# Nanobody recognition of the efflux protein ApaG

The target is the Co2+/Mg2+ efflux protein ApaG from Bacteroidota.

Target sequence: MPMTSDLSSKVTEGIRVNVRCTYVHDESSPRHHYFLFAYKISIINESPFPVQLLRRCWHITDGYGQKREVKGKGVIGKQPHIPPGQSHEYVSGVDFTGPIGRMQGHYIMKRTTDNSLLKVEIPPFVLCYPFLNN

Starting nanobody, numbered sequentially along the chain: EVQLVESGGGLVQPGGSLRLSCAASGRTLNDYVIGWFRQAPGKGRELVASIRWSDGKAYYPDSVEGRFTISRDNAKRMVYLQMNSLRAEDTAVYYCAARSTTPEGPLWGYWGQGTQVTVSS

Here is the predicted structure of the unmutated complex.
């Protein structure tokens, strides 16, 4: 998946979350108010403890200021285990009726050694139709 | 989980029309966009139409310029692609696919097996 936007990155208790997003030209229709974006997330366990991703929570704002919250188990139907020094990567998408949006949120992860929970932050990122930068 | 089964492909003359059907099943389609892709020999897959199940809003990339129309029948759980004014370059395998409208669902994660459309005199 080609990704052309800036990298957004944030670390919470040794868990690094990287996000790249891109506008999907071939699957969007601006004249019909349909803007599809793909985002690629890398979760890198830079801590000495194994973790399991349990849940995600997203706060999504469209270009008209309308907000929605998306909560659920896992990512792409999985609750991956991420040992120390390893990573998990996935791609998902979001569509808007306007050319700009914003996403941010967090994961709930478990340190599997002691069952403690972590709120791992996802860096905020903007999803922008590329012809708005003129 | 969504399952998709295409039908309606075949041989058609240039200038003719063809209607493809996609039977969609799963627990709920309201969280999905259903799309039609095509793949000509030696080329990548290309989206030609999509429809958001929840409100029936259809979207088309500029490449098909009003020759194709997607629709859905909510009660029958069917998606249709009406293709008019067909040209030789429309020859391809056509696939029905689904992606989640909910973040962290798969991006075009469900595919049918495809149906061949051949435009030839």
């Amino acid at each position: 998946m080609p990704m052309t936007s800036d990298l957004s990155s944030k670390v919470t208790e040794g868990i690094r979350v990287n996000v790249r997003c891109t506008y999907v030209h071939d699957e969007s229709s601006p004249r019909h108010h349909y803007f599809l974006f793909a985002y690629k997330i890398s979760i890198i366990n830079e801590s000495p403890f194994p973790v399991q991703l349990l849940r995600r929570c997203w706060h999504i704002t469209d270009g008209y200021g309308q907000k929605r919250e998306v909560k659920g188990k896992g990512v792409i139907g999985k609750q991956p285990h991420i040992p120390p020094g390893q990573s998990h990567e996935y791609v998902s998408g979001v569509d808007f009726t306007g050319p700009i949006g914003r996403m941010q949120g967090h994961y709930i992860m478990k340190r599997t050694t002691d069952n403690s929970l972590l709120k791992v932050e996802i860096p905020p990122f903007v999803l922008c139709y590329p012809f708005l930068n003129n | 989980e969504v399952q998709l089964v295409e039908s309606g492909g075949g041989l058609v003359q240039p200038g003719g029309s063809l209607r493809l059907s996609c039977a969609a099943s799963g627990r709920t389609l309201n969280d999905y966009v259903i799309g039609w892709f095509r793949q000509a020999p030696g080329k990548g897959r290309e989206l030609v139409a999509s429809i958001r199940w929840s409100d029936g809003k259809a979207y088309y990339p500029d490449s098909v310029e009003g020759r194709f129309t997607i629709s859905r029948d909510n009660a029958k759980r069917m998606v249709y692609l009406q293709m008019n004014s067909l040209r030789a370059e429309d020859t391809a395998v056509y696939y029905c696919a689904a992606r989640s409208t909910t973040p962290e669902g798969p991006l075009w994660g469900y595919w049918g097996q495809g149906t061949q459309v051949t435009v030839s005199s």

All structures and outcomes here are computed predictions, with no laboratory measurement behind them.

## Round 1: D55S/P106A/L107F

With D55S/P106A/L107F, the design ranks about level with the starting nanobody, which is retained. In the binder's CDR3, Leu107 rests against the target's Gly93, and the larger Phe107 also reaches Leu36, Ala38 and Ser92. Binder position 55, in CDR2, has no stable contact with either side chain, and position 106 only grazes the target's Ile76. The broader packing brings no net gain in this combination.

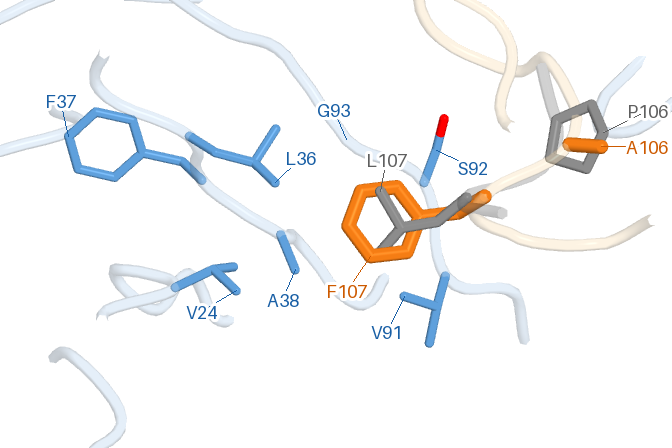
L107F and P106A are shown with target Leu36, Ala38, Ser92 and Gly93, with old side chains gray, new ones orange and target residues blue. Throughout, dashed lines are the polar contacts of just the one model drawn; the discussion ignores those that don't recur across predictions.

## Round 2: D55S/E104D

D55S/E104D is predicted to strengthen binding, and both edits are carried forward. Like the glutamate before it, the binder's Asp104 in CDR3 hydrogen-bonds to the target's Tyr39, Trp58 and Tyr90 and packs against Arg56, Trp58, Val75 and Tyr90. Its backbone bonds to target Tyr39, Ser92 and Ile76.

The contacts are unchanged, so they do not explain the gain. Binder Ser55 remains uninvolved, which suggests, without proving, that the shorter acid fits this cluster of hydrogen-bond donors with less strain.

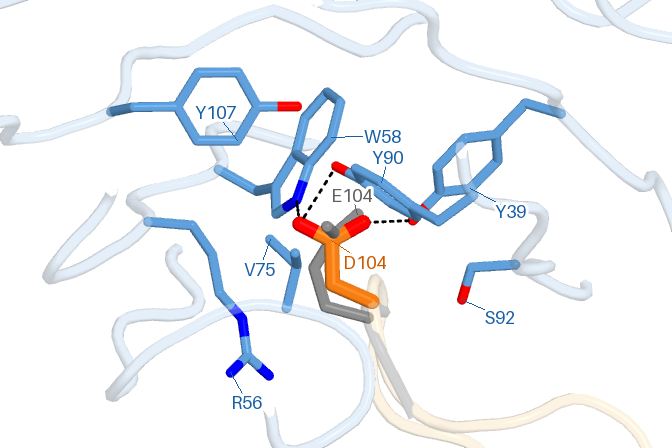
E104D is shown with target Tyr39, Arg56, Trp58 and Tyr90.

## Round 3: R52W/R99Q/T101S

The predicted effect of R52W/R99Q/T101S is strongly negative. In the best design so far, the binder's Arg52 (CDR2) and Arg99 (CDR3) both form salt bridges with the target's Asp95, and Arg99 also hydrogen-bonds to Tyr34 and packs against Leu36. The variant cannot be placed reliably on the target. Losing both positive charges is a likelier cause than changing binder Thr101, which has no lasting contact.

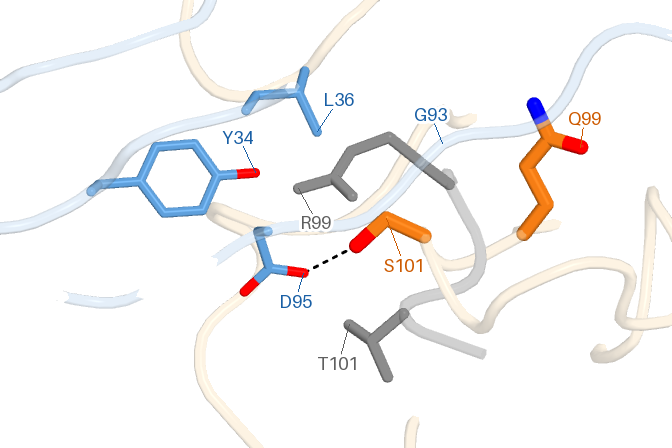
R99Q and T101S are shown with target Tyr34, Leu36 and Asp95.

## Round 4: K57L/D104M

K57L/D104M ranks far lower, and its binding mode is uncertain. The binder's Lys57, in CDR2, only brushes the target's His32, whereas Asp104 is extensively connected. Methionine cannot reproduce a carboxylate's hydrogen bonds to target Tyr39, Trp58 and Tyr90, which probably accounts for much of the drop.

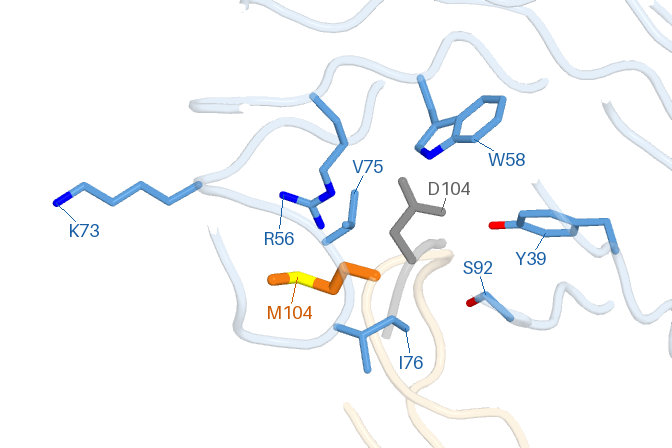
D104M is shown with target Tyr39, Arg56, Trp58 and Ser92.

## Round 5: S55D/T101M/P103I

The S55D/T101M/P103I variant is much less likely to bind, by the model, and has no dependable placement. The binder's Pro103, in CDR3, lies on a hydrophobic patch formed by the target's Trp58, Ile60, Val70 and Met103, with its backbone bonded to Arg56. Isoleucine is chemically reasonable for such a patch, and binder positions 55 and 101 have no stable contacts to lose. The earlier contacts therefore leave this result unexplained.

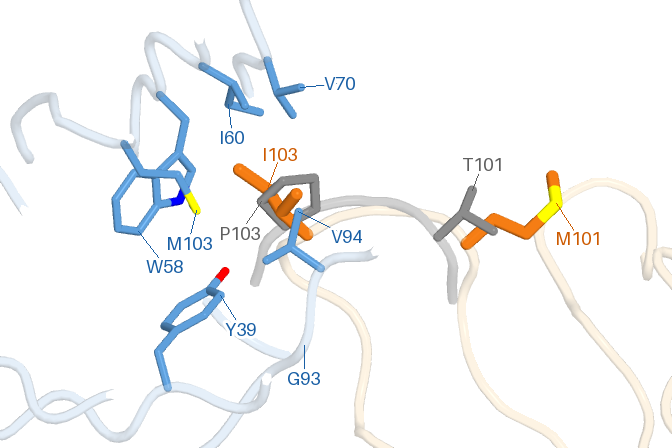
P103I and T101M are shown with target Trp58, Ile60, Val70 and Met103.

## Round 6: K57Y/P103K/L107T

K57Y/P103K/L107T is predicted to weaken binding sharply, with no convincing complex. Lysine at binder position 103 would bring a charge to the hydrophobic patch, close to the target's positive Arg56. Threonine would offer less nonpolar surface than binder Leu107, which in the best design so far rests on target Ser92. Either could be costly, and the edit at peripheral position 57 cannot be judged separately.

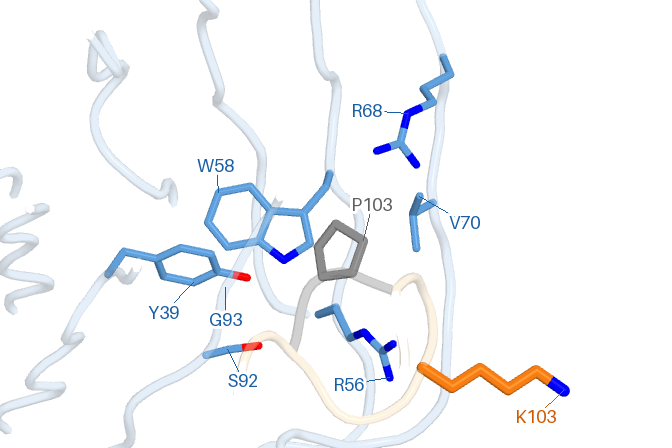
P103K, laid onto the earlier design's pose, is shown with target Arg56, Trp58, Arg68 and Val70.

## Round 7: P103I/L107F

P103I/L107F ranks higher and becomes the best design so far. The binder's Ile103 keeps the backbone bond to the target's Arg56 and the packing on Trp58, Ile60 and Val70, exchanging Met103 for Val94. Binder Phe107 extends the contact from target Ser92 to Leu36, Ala38, Val91 and Gly93. Small strand residues such as alanine and glycine plausibly leave room for a flat ring.

Both edits appeared earlier in combinations that brought no gain, so their value may depend on the accompanying residues. Isoleucine at 103 is evidently tolerated in this setting.

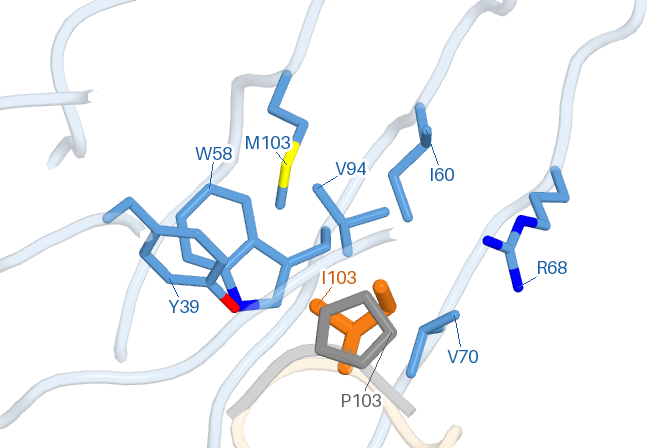
P103I is shown with target Trp58, Ile60, Val70, Val94 and Met103.

## Round 8: R52K/I103Q/F107W

For R52K/I103Q/F107W, the predicted effect is large and negative. The binder's Lys52 fails to keep arginine's salt bridge to the target's Asp95, and Trp107 retains only Leu36 and Gly93 of phenylalanine's partners. Binder Gln103 gains hydrogen bonds to target Tyr39 and the Gly93 backbone, but places a polar amide on the hydrophobic patch.

Unedited binder residues change too. Arg99 leaves target Leu36, while Asp104 trades its backbone bond to Tyr39 and a salt bridge with Arg56, present in the best design so far, for packing on Tyr39 and another bond to Ser92. The new hydrogen bonds apparently do not repay the losses.

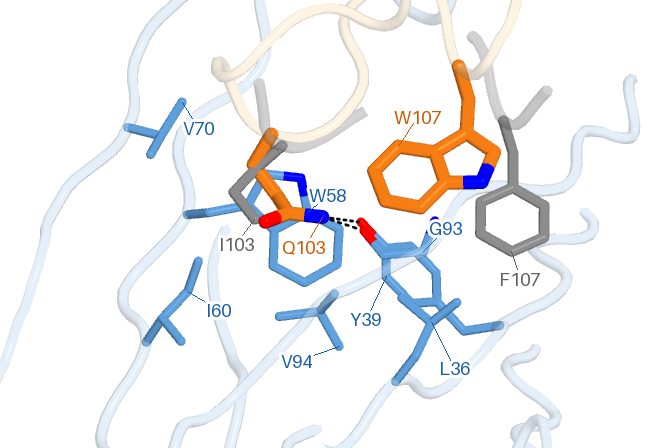
I103Q and F107W are shown with target Leu36, Tyr39, Trp58 and Gly93.

## Round 9: K57L/R99E/P106V

K57L/R99E/P106V ranks well below the best design so far, and its position on the target is unresolved. Glutamate at binder position 99 would face the target's Asp95 with a like charge, replacing attraction with repulsion. This is the most evident liability, since binder Lys57 and Pro106 make only glancing contacts.

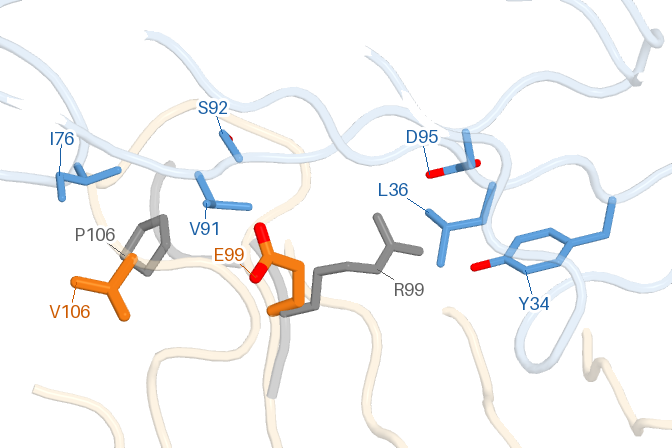
R99E and P106V, laid onto the earlier design's pose, are shown with target Tyr34, Ile76 and Asp95.

## Round 10: Y59W/G105N

By the model, Y59W/G105N is far less likely to bind, and no reliable arrangement emerges. The binder's Tyr59, in CDR2, packs against the target's Tyr34, and the backbone of Gly105, in CDR3, bonds to target Ser92. Tryptophan may be too bulky for the first contact, while any side chain at 105 may crowd the strand or disturb a loop shape that relies on glycine.

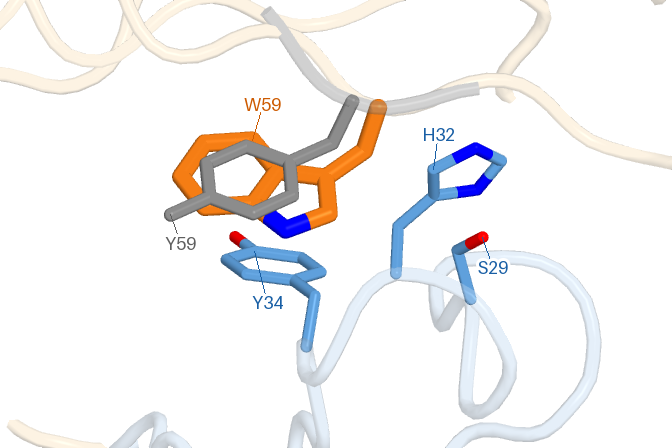
Y59W, laid onto the earlier design's pose, is shown with target Ser29, His32 and Tyr34.

## Round 11: Y59H/D104G

Y59H/D104G is predicted to weaken binding greatly. The binder's Gly104 preserves the backbone bonds to the target's Tyr39, Ser92 and Ile76, but loses the side-chain hydrogen bonds, the packing and the Arg56 salt bridge. Binder His59 contacts target Glu27 instead of Tyr34. The loop's backbone still docks, which suggests that these side-chain interactions supply much of the predicted affinity.

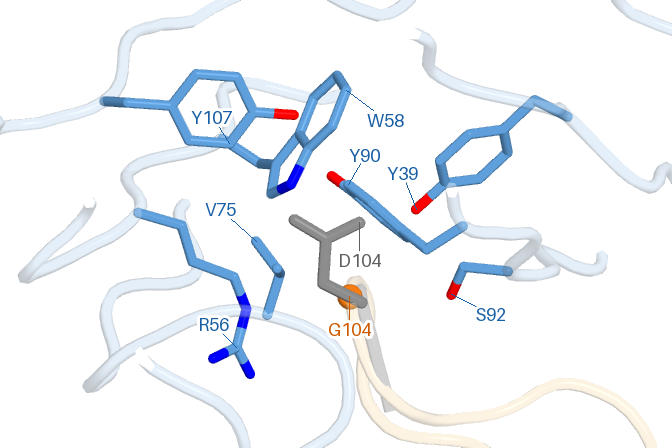
D104G is shown with target Tyr39, Arg56, Trp58 and Tyr90.

## Round 12: V33I/R99K

V33I/R99K ranks much lower and yields no trustworthy complex. The binder's Val33, in CDR1, has only a marginal contact with the target's Tyr34. Lysine keeps the charge at binder position 99, but lacks arginine's broad guanidinium group, which may be needed to engage target Tyr34 and Asp95 together. Crowding by the added isoleucine cannot be excluded.

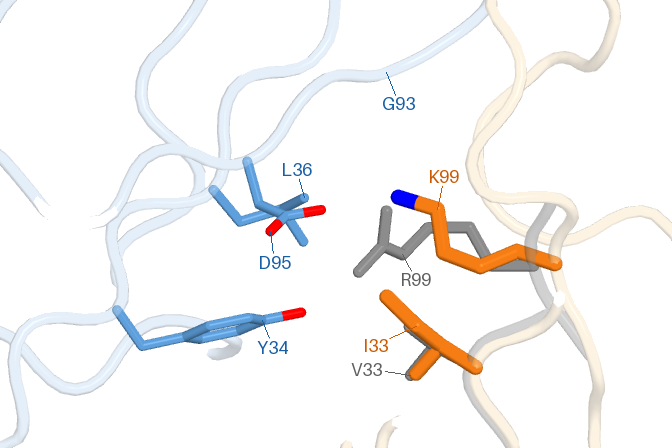
R99K and V33I, laid onto the earlier design's pose, are shown with target Tyr34, Leu36 and Asp95.

## Round 13: R52G/R99K

R52G/R99K has a strongly negative predicted effect, leaving the docking uncertain. Both binder partners of the target's Asp95 change: glycine removes one salt bridge outright, and lysine alters the reach and geometry of the other. Together with rounds 8 and 12, this suggests that positive charge alone does not substitute for arginine here.

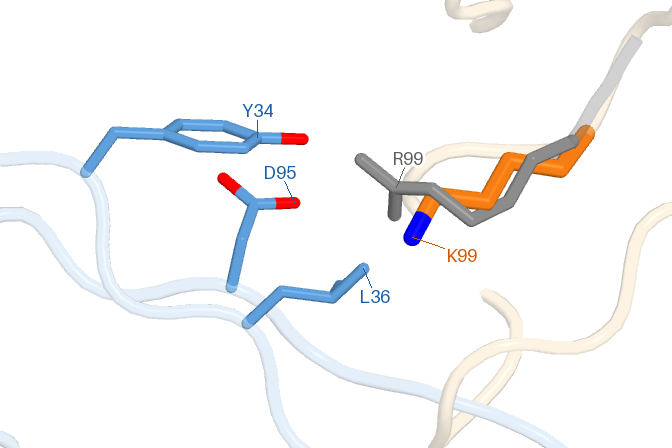
R99K, laid onto the earlier design's pose, is shown with target Tyr34, Leu36 and Asp95.

## Round 14: K57R/I103P/P106A

K57R/I103P/P106A is more likely to bind, by the model, and all three edits are kept. The binder's restored Pro103 again touches the target's Met103 in place of Val94, retaining the rest of the patch. Binder Arg57 has no stable contact, Ala106 still only grazes target Ile76, and Asp104 loses its salt bridge to target Arg56.

These contacts do not account for the gain. Moving a proline from 106 to 103 may favor the bound shape of CDR3, but no edit is isolated.

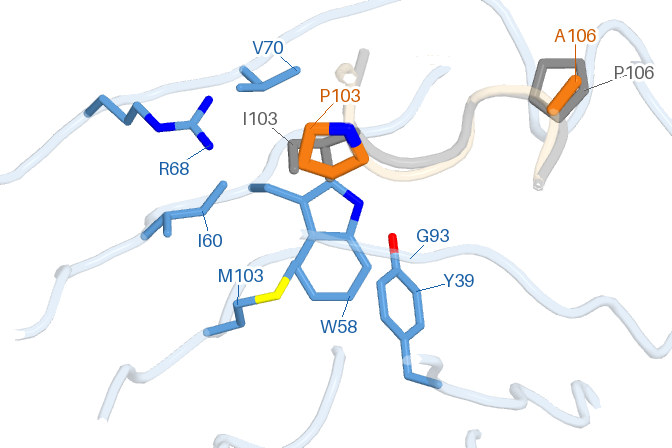
I103P and P106A are shown with target Trp58, Ile60, Val70 and Met103.

## Round 15: P103F/D104E

With P103F/D104E, the ranking falls steeply and the binding mode becomes unclear. Glutamate at binder position 104 made the same contacts as aspartate in the starting design, so it seems an unlikely sole cause. The phenyl ring at 103 may be too large for the target patch around Trp58 and Ile60, especially beside a longer acid.

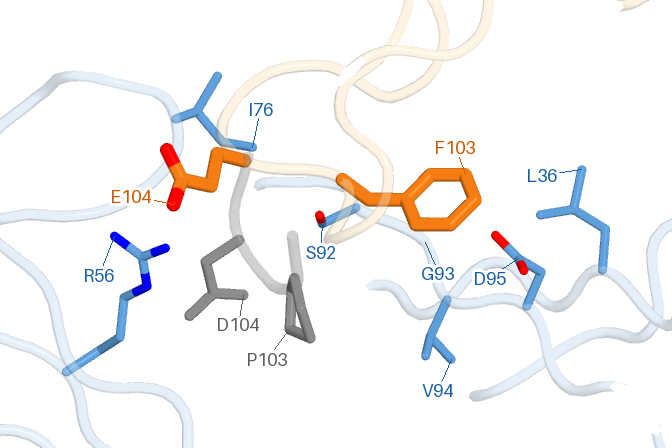
D104E and P103F, laid onto the earlier design's pose, are shown with target Arg56, Ser92, Gly93 and Val94.

## Round 16: Y59K/P103H

Y59K/P103H is predicted to weaken binding substantially, and the model finds no secure placement. Lysine removes the binder's aromatic partner for the target's Tyr34. Histidine replaces the compact binder Pro103 with a larger, polar ring on the hydrophobic patch. Both changes could contribute.

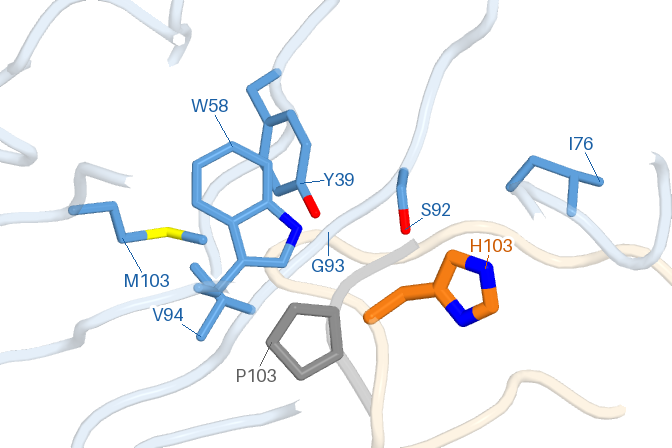
P103H, laid onto the earlier design's pose, is shown with target Tyr39, Trp58, Val94 and Met103.

## Round 17: Y59L/G105L/A106I

The Y59L/G105L/A106I variant ranks far lower, without a credible docked structure. The binder loses its ring against the target's Tyr34 and gains two bulky side chains where CDR3 passes target Ser92 and Ile76. Added hydrophobic surface probably cannot help where the backbone needs to approach closely.

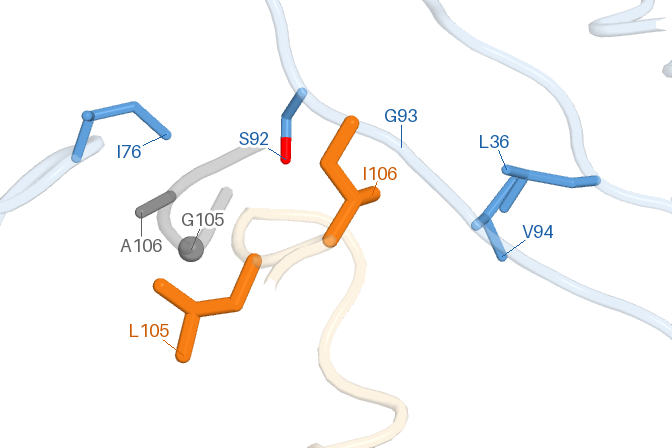
G105L and A106I are shown with target Leu36, Ile76, Ser92 and Gly93.

## Round 18: R99E/G105V

R99E/G105V makes binding much less likely in the model, and the complex is poorly defined. Binder Glu99 would again oppose the target's Asp95, in place of an arginine that bonds to it and to Tyr34. Branched Val105 could obstruct the binder's backbone bond to target Ser92. Their separate costs are unknown.

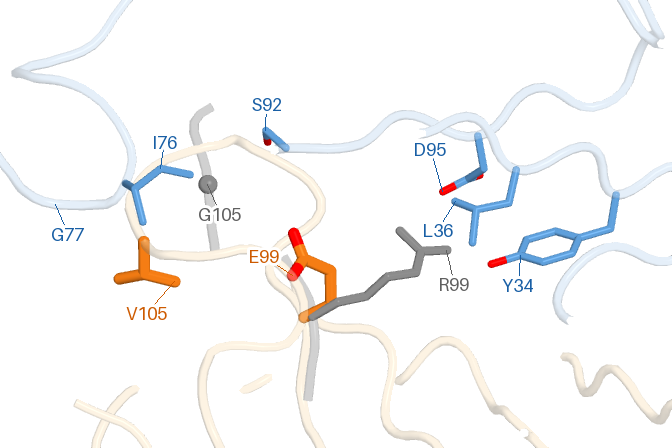
R99E and G105V, laid onto the earlier design's pose, are shown with target Tyr34, Ser92 and Asp95.

## The best design and what ApaG favors

The round 14 design is the best overall. It carries D55S/K57R/E104D/P106A/L107F relative to the start, ranks far higher and has a confidently predicted interface.

Final sequence: EVQLVESGGGLVQPGGSLRLSCAASGRTLNDYVIGWFRQAPGKGRELVASIRWSSGRAYYPDSVEGRFTISRDNAKRMVYLQMNSLRAEDTAVYYCAARSTTPDGAFWGYWGQGTQVTVSS

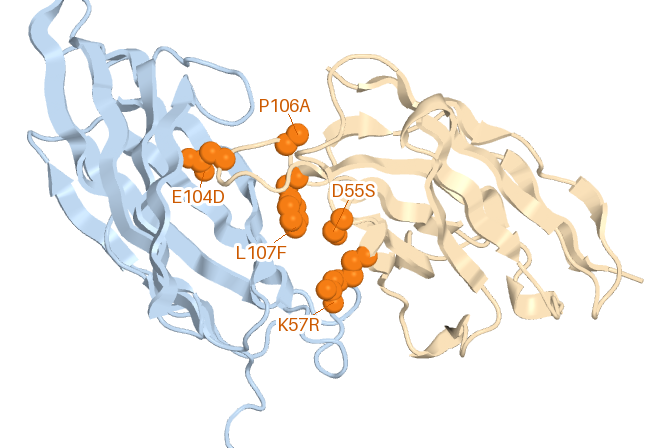
The whole final complex is shown with the target pale blue, the binder pale orange and the side chains that differ from the start as orange spheres.

The predictions favor a CDR3 that fits closely against the target's strands. At binder position 104 they favor an acid, preferably aspartate, to accept hydrogen bonds from target Tyr39, Trp58 and Tyr90. Position 103 suits a modest nonpolar residue, proline or in some settings isoleucine, on target Trp58, Ile60 and Val70. Glycine is favored at 105 beside target Ser92, and phenylalanine at 107 over Leu36, Ala38 and Val91 to Gly93.

Around this core, the predictions favor binder Arg52 and Arg99 paired with target Asp95, and binder Tyr59 against target Tyr34. Binder Phe37, Leu47 and Trp108 meet target Glu27, and binder Asp62 pairs with target Arg31, though none of these is varied. Binder positions 55, 57 and 106 contribute little direct contact.

The changes to avoid, inferred from combined edits, are replacing either arginine or Tyr59, removing the acid at 104, adding a side chain at 105, and putting charged, polar or aromatic residues at 103.